User: What is the target, and where does the binder sit?

Model: It is a GntR family transcriptional regulator from Bacillota, possibly just one domain of it. The site spans two helices and the loop between them, with both nonpolar and charged side chains.

User: The target sequence is: MYQLDLHSRAPIYQQLKEKILRLIMAGAIGPGDPLPSVRVMARELGINPNTVAKAYQDLEKSGLIYSVAGKGSFISGEETLDRQVAVSVLDHLREAIREARSSGVDRQTALILIDEVYKEGNAQ

The starting design, a 66-residue minibinder, is: MTREERLYEAELARALRQVASGEKTYQEAYGLYIRLAFNSNDDLMSDVYYKVAMALLRIIEERLAQ

Here is the predicted structure of the unmutated complex.
């Protein structure tokens, strides 16, 4: 018996980044809100503090969060946040398109899928 | 009131009762809700748990400022 299954998971630091992004997009955390400290997050999730630090560092580099010495890490201000969320979403889309292409999805098929997603009852 | 708001109020009330009873400190309750928020596979509940954690953090900060 054989199953075609994706049994590997994204690296934990990527999963943490994506969870934080999702919370931002849902409005559960917003501009100026604090994130848990690296130590607290690592303890509560049972993961290596370096993994949390990597995720926070990547989020800061992309502009989604900023750090204040002695105070911790915070969600970026509204204008920066809106722009950087869009950039992050487009990066994920780019990677998905690269993966589709390397798996044999031709350009025409990808474009049809885009049209289907954006379709709003368009008729001629 | 939305379903998310009702769930938030219920979870916050539960967290505050656990602290008032001495079952948990505010710090322990904060940590628990961070764990719940990030380990939940339910997006609605993840949002609810994180909002409860934020409320507990604000209480911790207010108590330290006194």
């Amino acid at each position: 018996m054989y199953q075609l299954d994706l049994h590997s998971r994204a690296p934990i630091y990527q999963q943490l980044k994506e969870k934080i992004l999702r919370l931002i997009m849902a409005g559960a955390i917003g501009p100026g809100d604090p994130l848990p400290s690296v130590r607290v997050m690592a303890r509560e999730l049972g993961i290596n503090p370096n993994t949390v630090a990597k995720a926070y560092q990547d989020l800061e580099k992309s502009g989604l969060i900023y750090s204040v010495a002695g105070k911790g890490s915070f969600i970026s201000g509204e204008e920066t946040l809106d722009r950087q969320v869009a950039v992050s979403v487009l990066d994920h889309l780019r990677e998905a398109i690269r993966e589709a292409r390397s798996s044999g999805v031709d350009r025409q098929t990808a474009l049809i899928l885009i049209d289907e997603v954006y379709k709003e009852g368009n008729a001629q | 009131m939305t379903r998310e708001e009702r769930l938030y109020e219920a979870e916050l009330a539960r967290a505050l009762r656990q602290v008032a009873s001495g079952e948990k400190t505010y710090q322990e309750a904060y940590g628990l809700y961070i764990r719940l928020a990030f380990n939940s596979n339910d997006d609605l509940m993840s949002d609810v748990y994180y909002k409860v954690a934020m409320a507990l953090l604000r209480i911790i900060e207010e108590r330290l400022a006194q």

How should I read the results?

Model: All structures and outcomes here come from computation, and none from experiment. Each mutant is made from the working design, the best so far, and compared with it.

User: What happens on changing the binder's arginine 35 to glutamate?

Model: Predicted affinity decreases. Arg35, in the binder's second helix, lies against the target's Glu44 and forms a salt bridge with it. The mutant has no reliable placement, plausibly because an attractive pair becomes two negative charges.

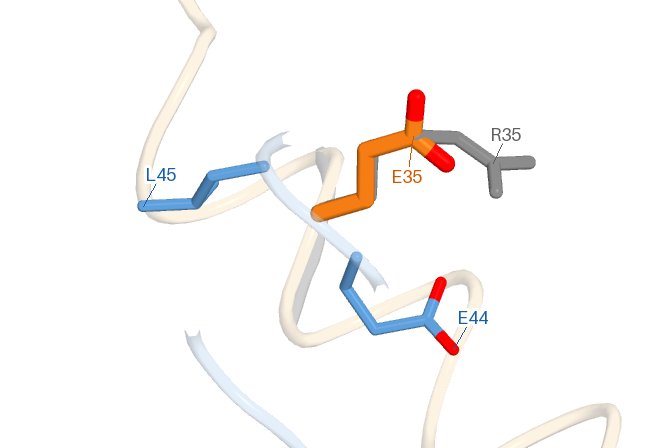
Arginine 35 to glutamate, overlaid on the earlier pose, with the old side chain gray, the new one orange and the target's Glu44 and Leu45 blue. Here and below, any dashes link polar atoms that lie close in one sampled model; the text follows the consensus of the predictions, so the two can differ.

User: And alanine 37 to glutamate, in the same helix?

Model: The predicted effect is neutral. Ala37 makes a backbone hydrogen bond to the target's Lys19. The mutant adopts a different pose, where Glu37 hydrogen-bonds to the target's Ser37 and touches its Val40. This arrangement offers no advantage and is not kept.

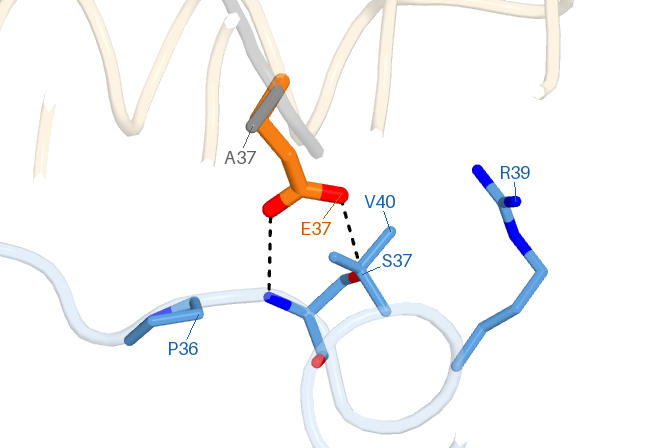
Alanine 37 to glutamate, with the old binder overlaid on the new pose, near the target's Pro36, Ser37, Arg39 and Val40.

User: What about threonine 25 to aspartate?

Model: It brings a large predicted gain, and this mutant becomes the working design. Neither residue at this loop position touches the target consistently, so contacts do not explain it. Aspartate might stabilize the start of the binder's second helix, but that is conjecture.

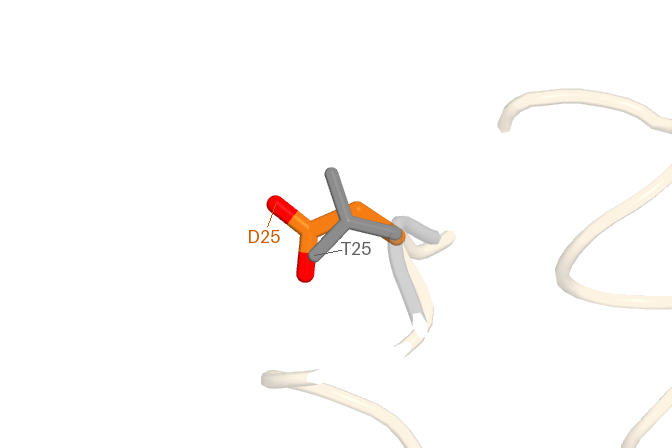
Threonine 25 to aspartate, with no target residue near enough to draw.

User: Methionine 54 to phenylalanine, in the third helix?

Model: Predicted affinity is about unchanged. Met54 rests on the target's Pro34, and the ring reaches both Pro34 and Asp33. Extra nonpolar surface beside an acidic residue seems to add little, so methionine stays.

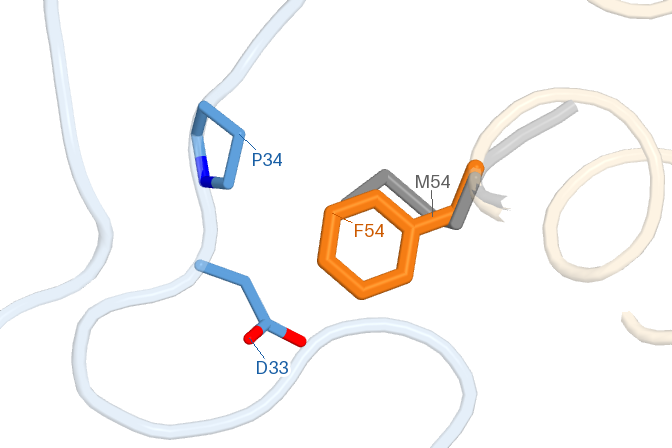
Methionine 54 to phenylalanine, beside the target's Asp33 and Pro34.

User: How does leucine 32 to tyrosine fare?

Model: This mutant is less likely to bind, by the model, and is dropped. Either residue at this second-helix position only grazes the target's Glu44, but the binder's Tyr50 loses its contact with the target's Ala28. The larger ring may disturb the binder's fit indirectly.

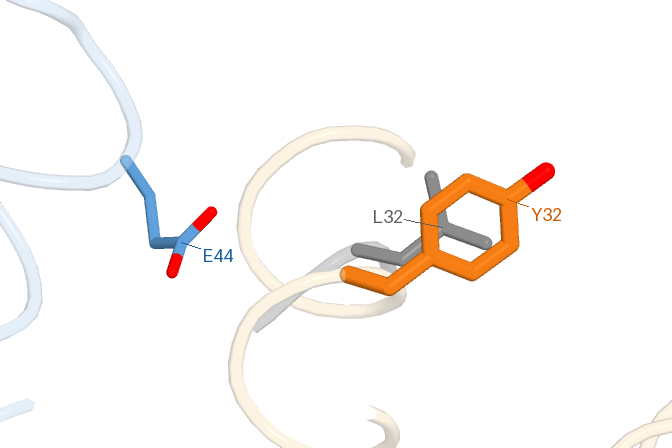
Leucine 32 to tyrosine, near the target's Glu44.

User: And isoleucine 34 to tryptophan?

Model: That is a large predicted loss. Ile34, in the second helix, sits against the target's Pro36, whereas the mutant finds no dependable pose. The indole is probably too bulky for the space, so isoleucine remains.

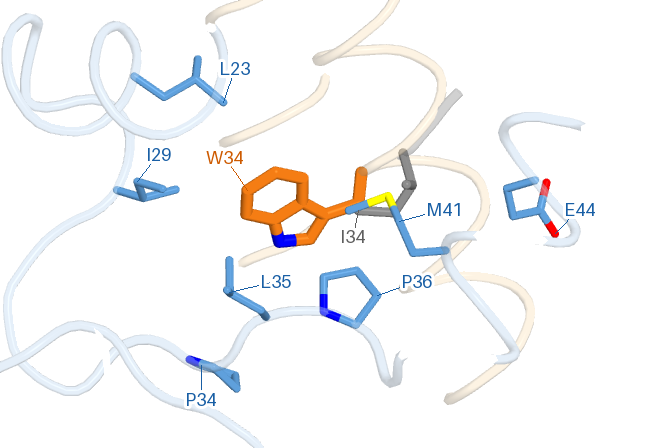
Isoleucine 34 to tryptophan, among target residues including Pro34, Pro36, Met41 and Glu44.

User: What about isoleucine 34 to leucine?

Model: It is predicted to be harmful. Leu34 keeps the contact with the target's Pro36 and also reaches Glu44, but the binder's Tyr50 loses its hydrogen bond to the backbone of the target's Pro34. These side chains are isomers, which suggests that branching matters as well as size. Ile34 stays.

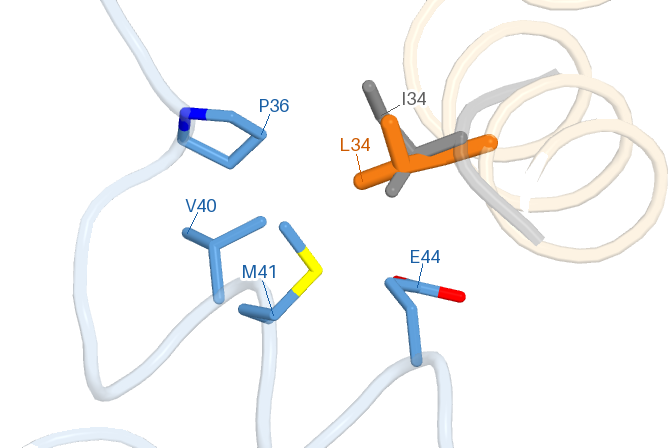
Isoleucine 34 to leucine, beside the target's Pro36, Val40, Met41 and Glu44.

User: What does phenylalanine 38 to histidine do?

Model: Predicted affinity decreases sharply. From the second helix, Phe38 nestles among the target's Leu16, Lys19, Ile20, Leu23, Met41 and Leu45. With histidine, the model cannot place the binder reliably. A smaller, polar ring probably suits this largely hydrophobic pocket poorly, and it is rejected.

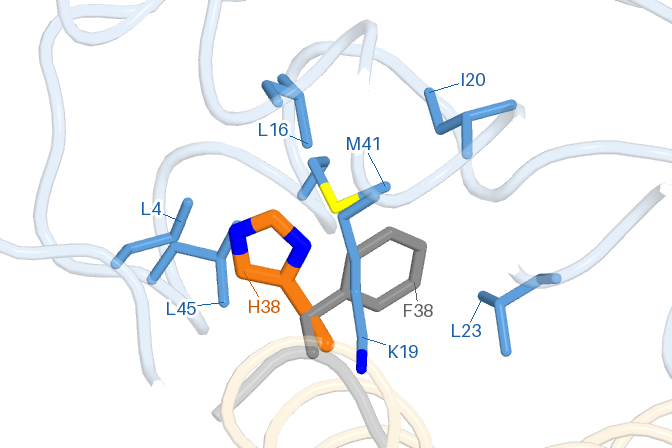
Phenylalanine 38 to histidine, overlaid on the earlier pose, among target residues including Leu16, Ile20, Leu23 and Met41.

User: Aspartate 47 to alanine?

Model: This is predicted to be helpful, and it joins the working design. Both residues touch the target's Ala28 from the third helix, although the binder's Tyr50 now loses that contact. Alanine may win by removing a charge from a nonpolar contact, or by favoring the helix.

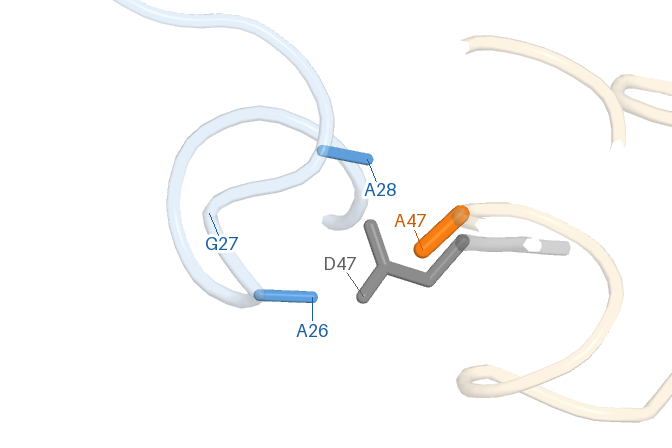
Aspartate 47 to alanine, beside the target's Ala26, Gly27 and Ala28.

User: How about phenylalanine 38 to tryptophan?

Model: The result is a predicted loss, so Phe38 is retained. Trp38 keeps most of the pocket contacts but misses the target's Leu16, and the binder's Met54 picks up the target's Asp33. Taken with histidine, this suggests the pocket prefers a nonpolar ring of phenylalanine's size.

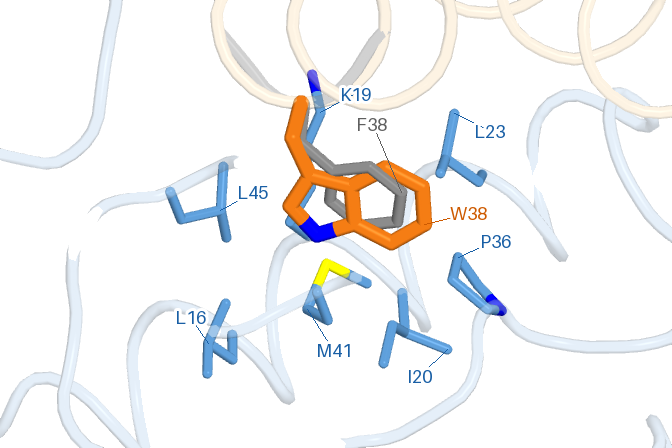
Phenylalanine 38 to tryptophan, among target residues including Leu16, Lys19, Leu23, Met41 and Leu45.

User: And alanine 37 to glycine?

Model: By the model, the mutant is less likely to bind. In the working design Ala37 only brushes the target's Lys19, as does glycine, so contacts offer no explanation. Glycine's flexibility may weaken the helix just before the binder's Phe38. Alanine stays.

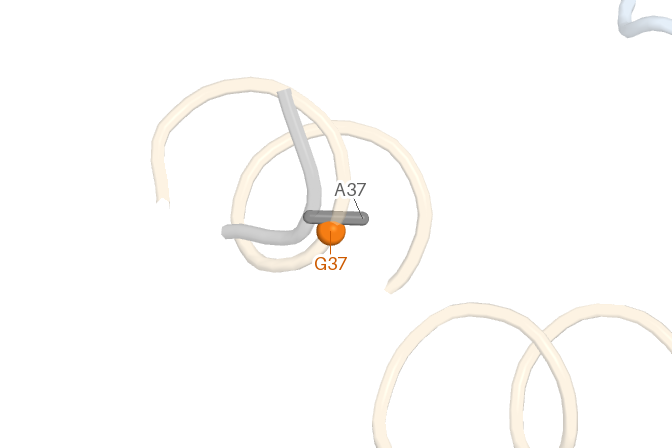
Alanine 37 to glycine, with no target residue close enough to show.

User: What if tyrosine 8 to phenylalanine, lysine 24 to leucine and asparagine 39 to glutamine come together?

Model: The combination is predicted to be harmless, but brings no gain and is not adopted. Binder positions 8, in the first helix, and 24, in a loop, make no lasting target contact before or after. In the second helix, Asn39 skims the target's Leu45, while Gln39 skims its Gln3. Their separate effects are unknown.

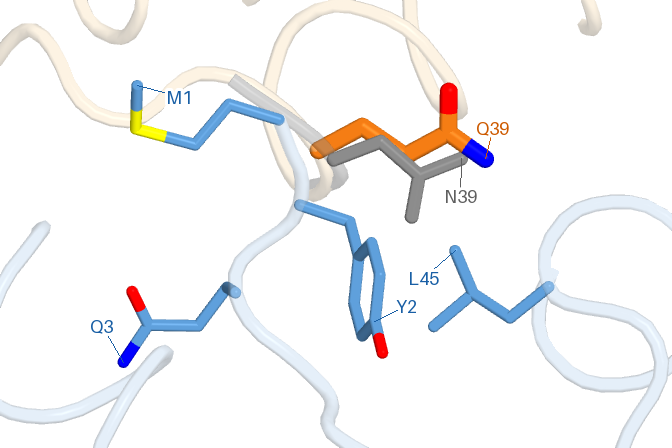
Asparagine 39 to glutamine, near the target's Met1, Tyr2, Gln3 and Leu45.

User: Glutamine 18 to arginine?

Model: Predicted affinity holds about level. Neither side chain at this first-helix position engages the target steadily, so the added charge apparently has no partner there. The working design is unchanged.

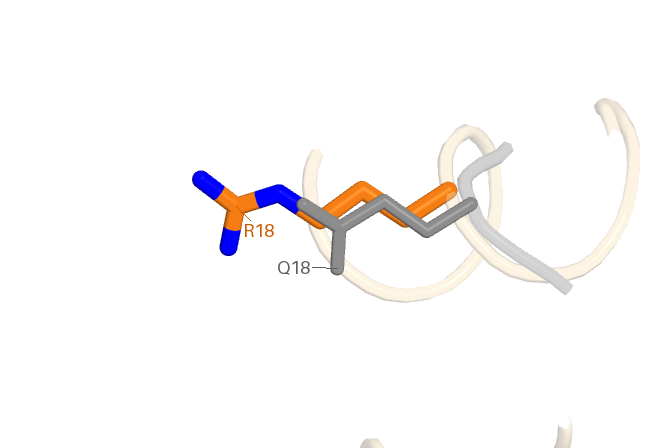
Glutamine 18 to arginine, with no target residue within drawing range.

User: What about alanine 20 to glutamate, tyrosine 30 to arginine and methionine 54 to lysine together?

Model: They give a predicted gain, and all three enter the working design. Position 20, in the first helix, has no steady target contact either way. In the second helix, Tyr30 grazes the target's Pro36 and Val40, and Arg30 only Pro36. Where Met54 rested on the target's Pro34, Lys54 forms a salt bridge with Asp33 and a hydrogen bond to the Ala28 backbone.

Nearby, the binder's Tyr50 gains contacts with the target's Leu23 and Ala28 but loses its hydrogen bond to Pro34. The binder's Lys51 also meets the target's Ala28, while Ala47 leaves it. Lysine's charge pairing is a plausible contributor, but no mutation is tested alone.

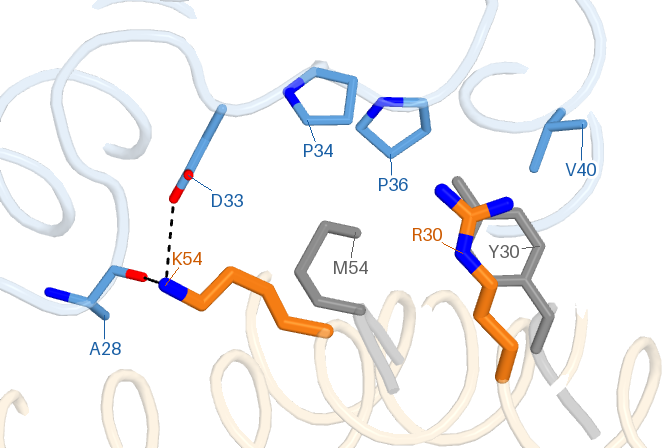
Methionine 54 to lysine and tyrosine 30 to arginine, with the target's Ala28, Asp33, Pro34, Pro36 and Val40.

User: How does isoleucine 34 to tyrosine do?

Model: It is predicted to be very harmful and is discarded. Tyr34 lies on the target's Pro36 just as isoleucine does, so that contact does not account for the drop. A long, flat ring may fit less well than a compact branched chain.

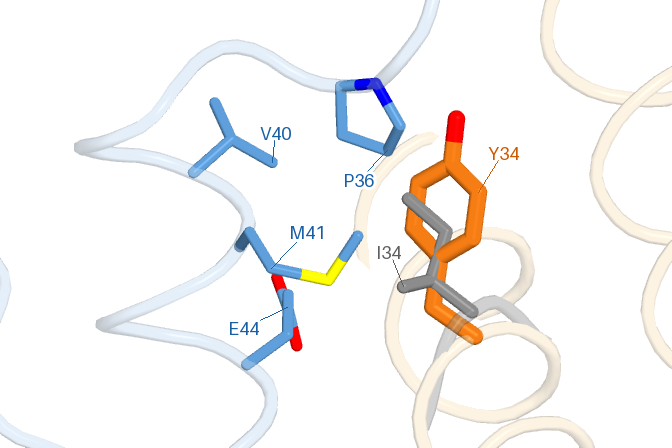
Isoleucine 34 to tyrosine, next to the target's Pro36, Val40, Met41 and Glu44.

User: And isoleucine 34 to glutamine?

Model: The mutant is far less likely to bind, by the model, and is not kept. Isoleucine's contact with the target's Pro36 gives way to an uncertain pose. A flexible, polar amide is probably a poor partner for the nonpolar proline ring.

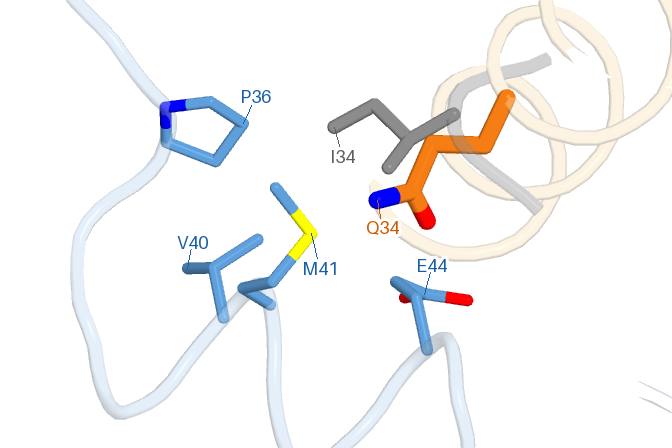
Isoleucine 34 to glutamine, overlaid on the earlier pose, with the target's Pro36, Val40, Met41 and Glu44.

User: What follows from arginine 30 to leucine?

Model: A predicted loss, so arginine stays. Arg30 only brushes the target's Pro36, and leucine has no persistent contact. So faint a contact explains little, though a polar group may suit this edge of the interface better.

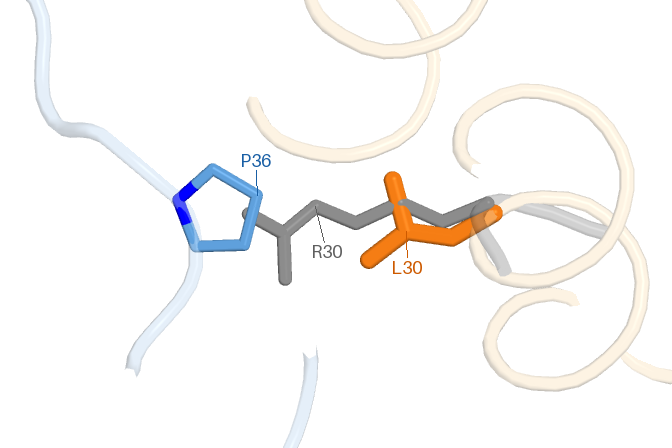
Arginine 30 to leucine, near the target's Pro36.

User: Tyrosine 50 to threonine?

Model: Predicted affinity decreases greatly. From the third helix, Tyr50 covers the target's Leu23, Ala28 and Ile29, while the mutant has no trustworthy pose. Threonine retains a hydroxyl but is probably too short to span that nonpolar patch. Tyrosine is kept.

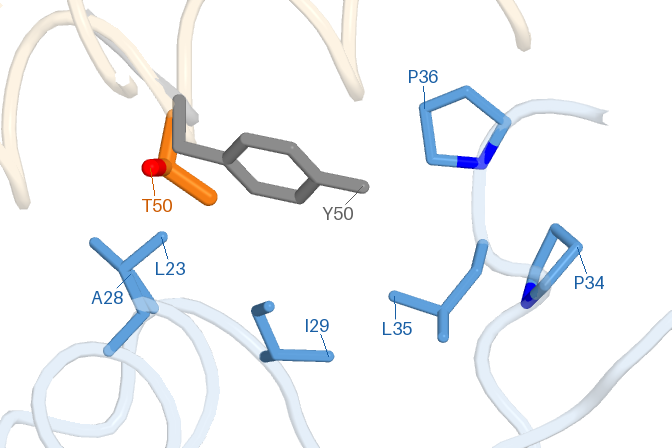
Tyrosine 50 to threonine, overlaid on the earlier pose, with target residues including Leu23, Ala28, Ile29 and Pro34.

User: What about isoleucine 34 to tryptophan in the current working design?

Model: Again there is a large predicted loss. Trp34 now reaches the target's Val40 and Glu44 as well as Pro36, which isoleucine already touches. The wider contact apparently cannot make up for a poor shape, and Ile34 stays.

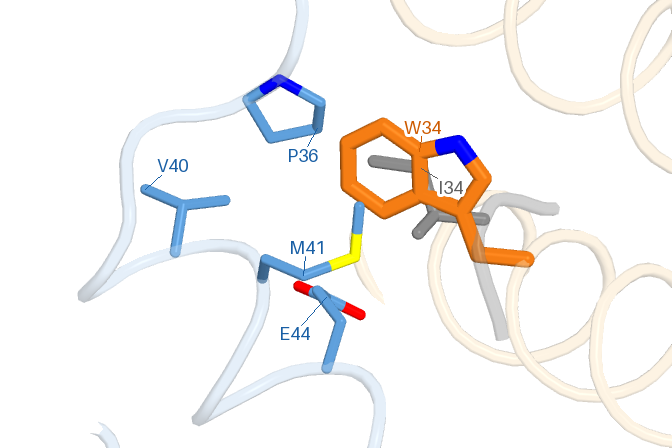
Isoleucine 34 to tryptophan, against the target's Pro36, Val40, Met41 and Glu44.

User: Which design is best overall?

Model: The one carrying threonine 25 to aspartate, aspartate 47 to alanine, alanine 20 to glutamate, tyrosine 30 to arginine and methionine 54 to lysine. It shows a large predicted gain over the start, with a confidently modelled interface.

Its sequence is: MTREERLYEAELARALRQVESGEKDYQEARGLYIRLAFNSNDDLMSAVYYKVAKALLRIIEERLAQ

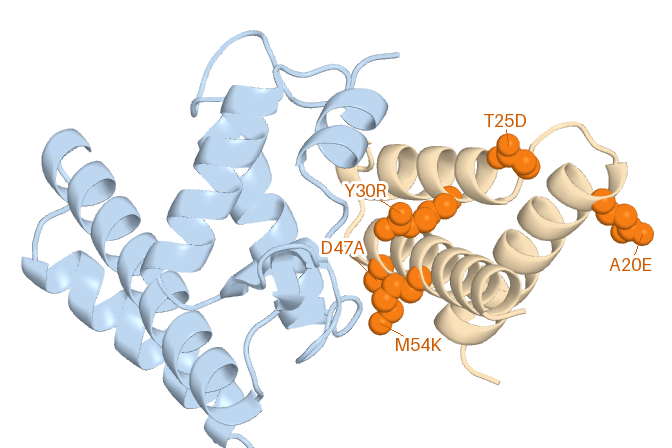
The final complex, with the target pale blue, the binder pale orange and side chains that differ from the start as orange spheres.

User: So what does this target want from a binder?

Model: The predictions favor a closely fitted nonpolar center: the binder's Phe38 in the pocket around the target's Leu16, Ile20, Leu23, Met41 and Leu45, its Ile34 on the target's Pro36, and its Tyr50 across the target's Leu23, Ala28 and Ile29.

Around that center, they favor complementary charges: the binder's Arg35 with the target's Glu44 and, from a combined mutant, its Lys54 with the target's Asp33. The binder's Asp43 pairs with the target's Arg22, and its Ser46 and Ser40 backbone hydrogen-bond to the target's Lys19, though these go untested. The binder's Ala47 and Asp25 are also favored, despite having no steady target contact in the final design.

The predictions argue against a polar or oversized ring at binder position 38, leucine, glutamine or large aromatics at 34, a short side chain at 50, an acid at 35 and glycine at 37. Fit appears to matter more than touching additional target residues.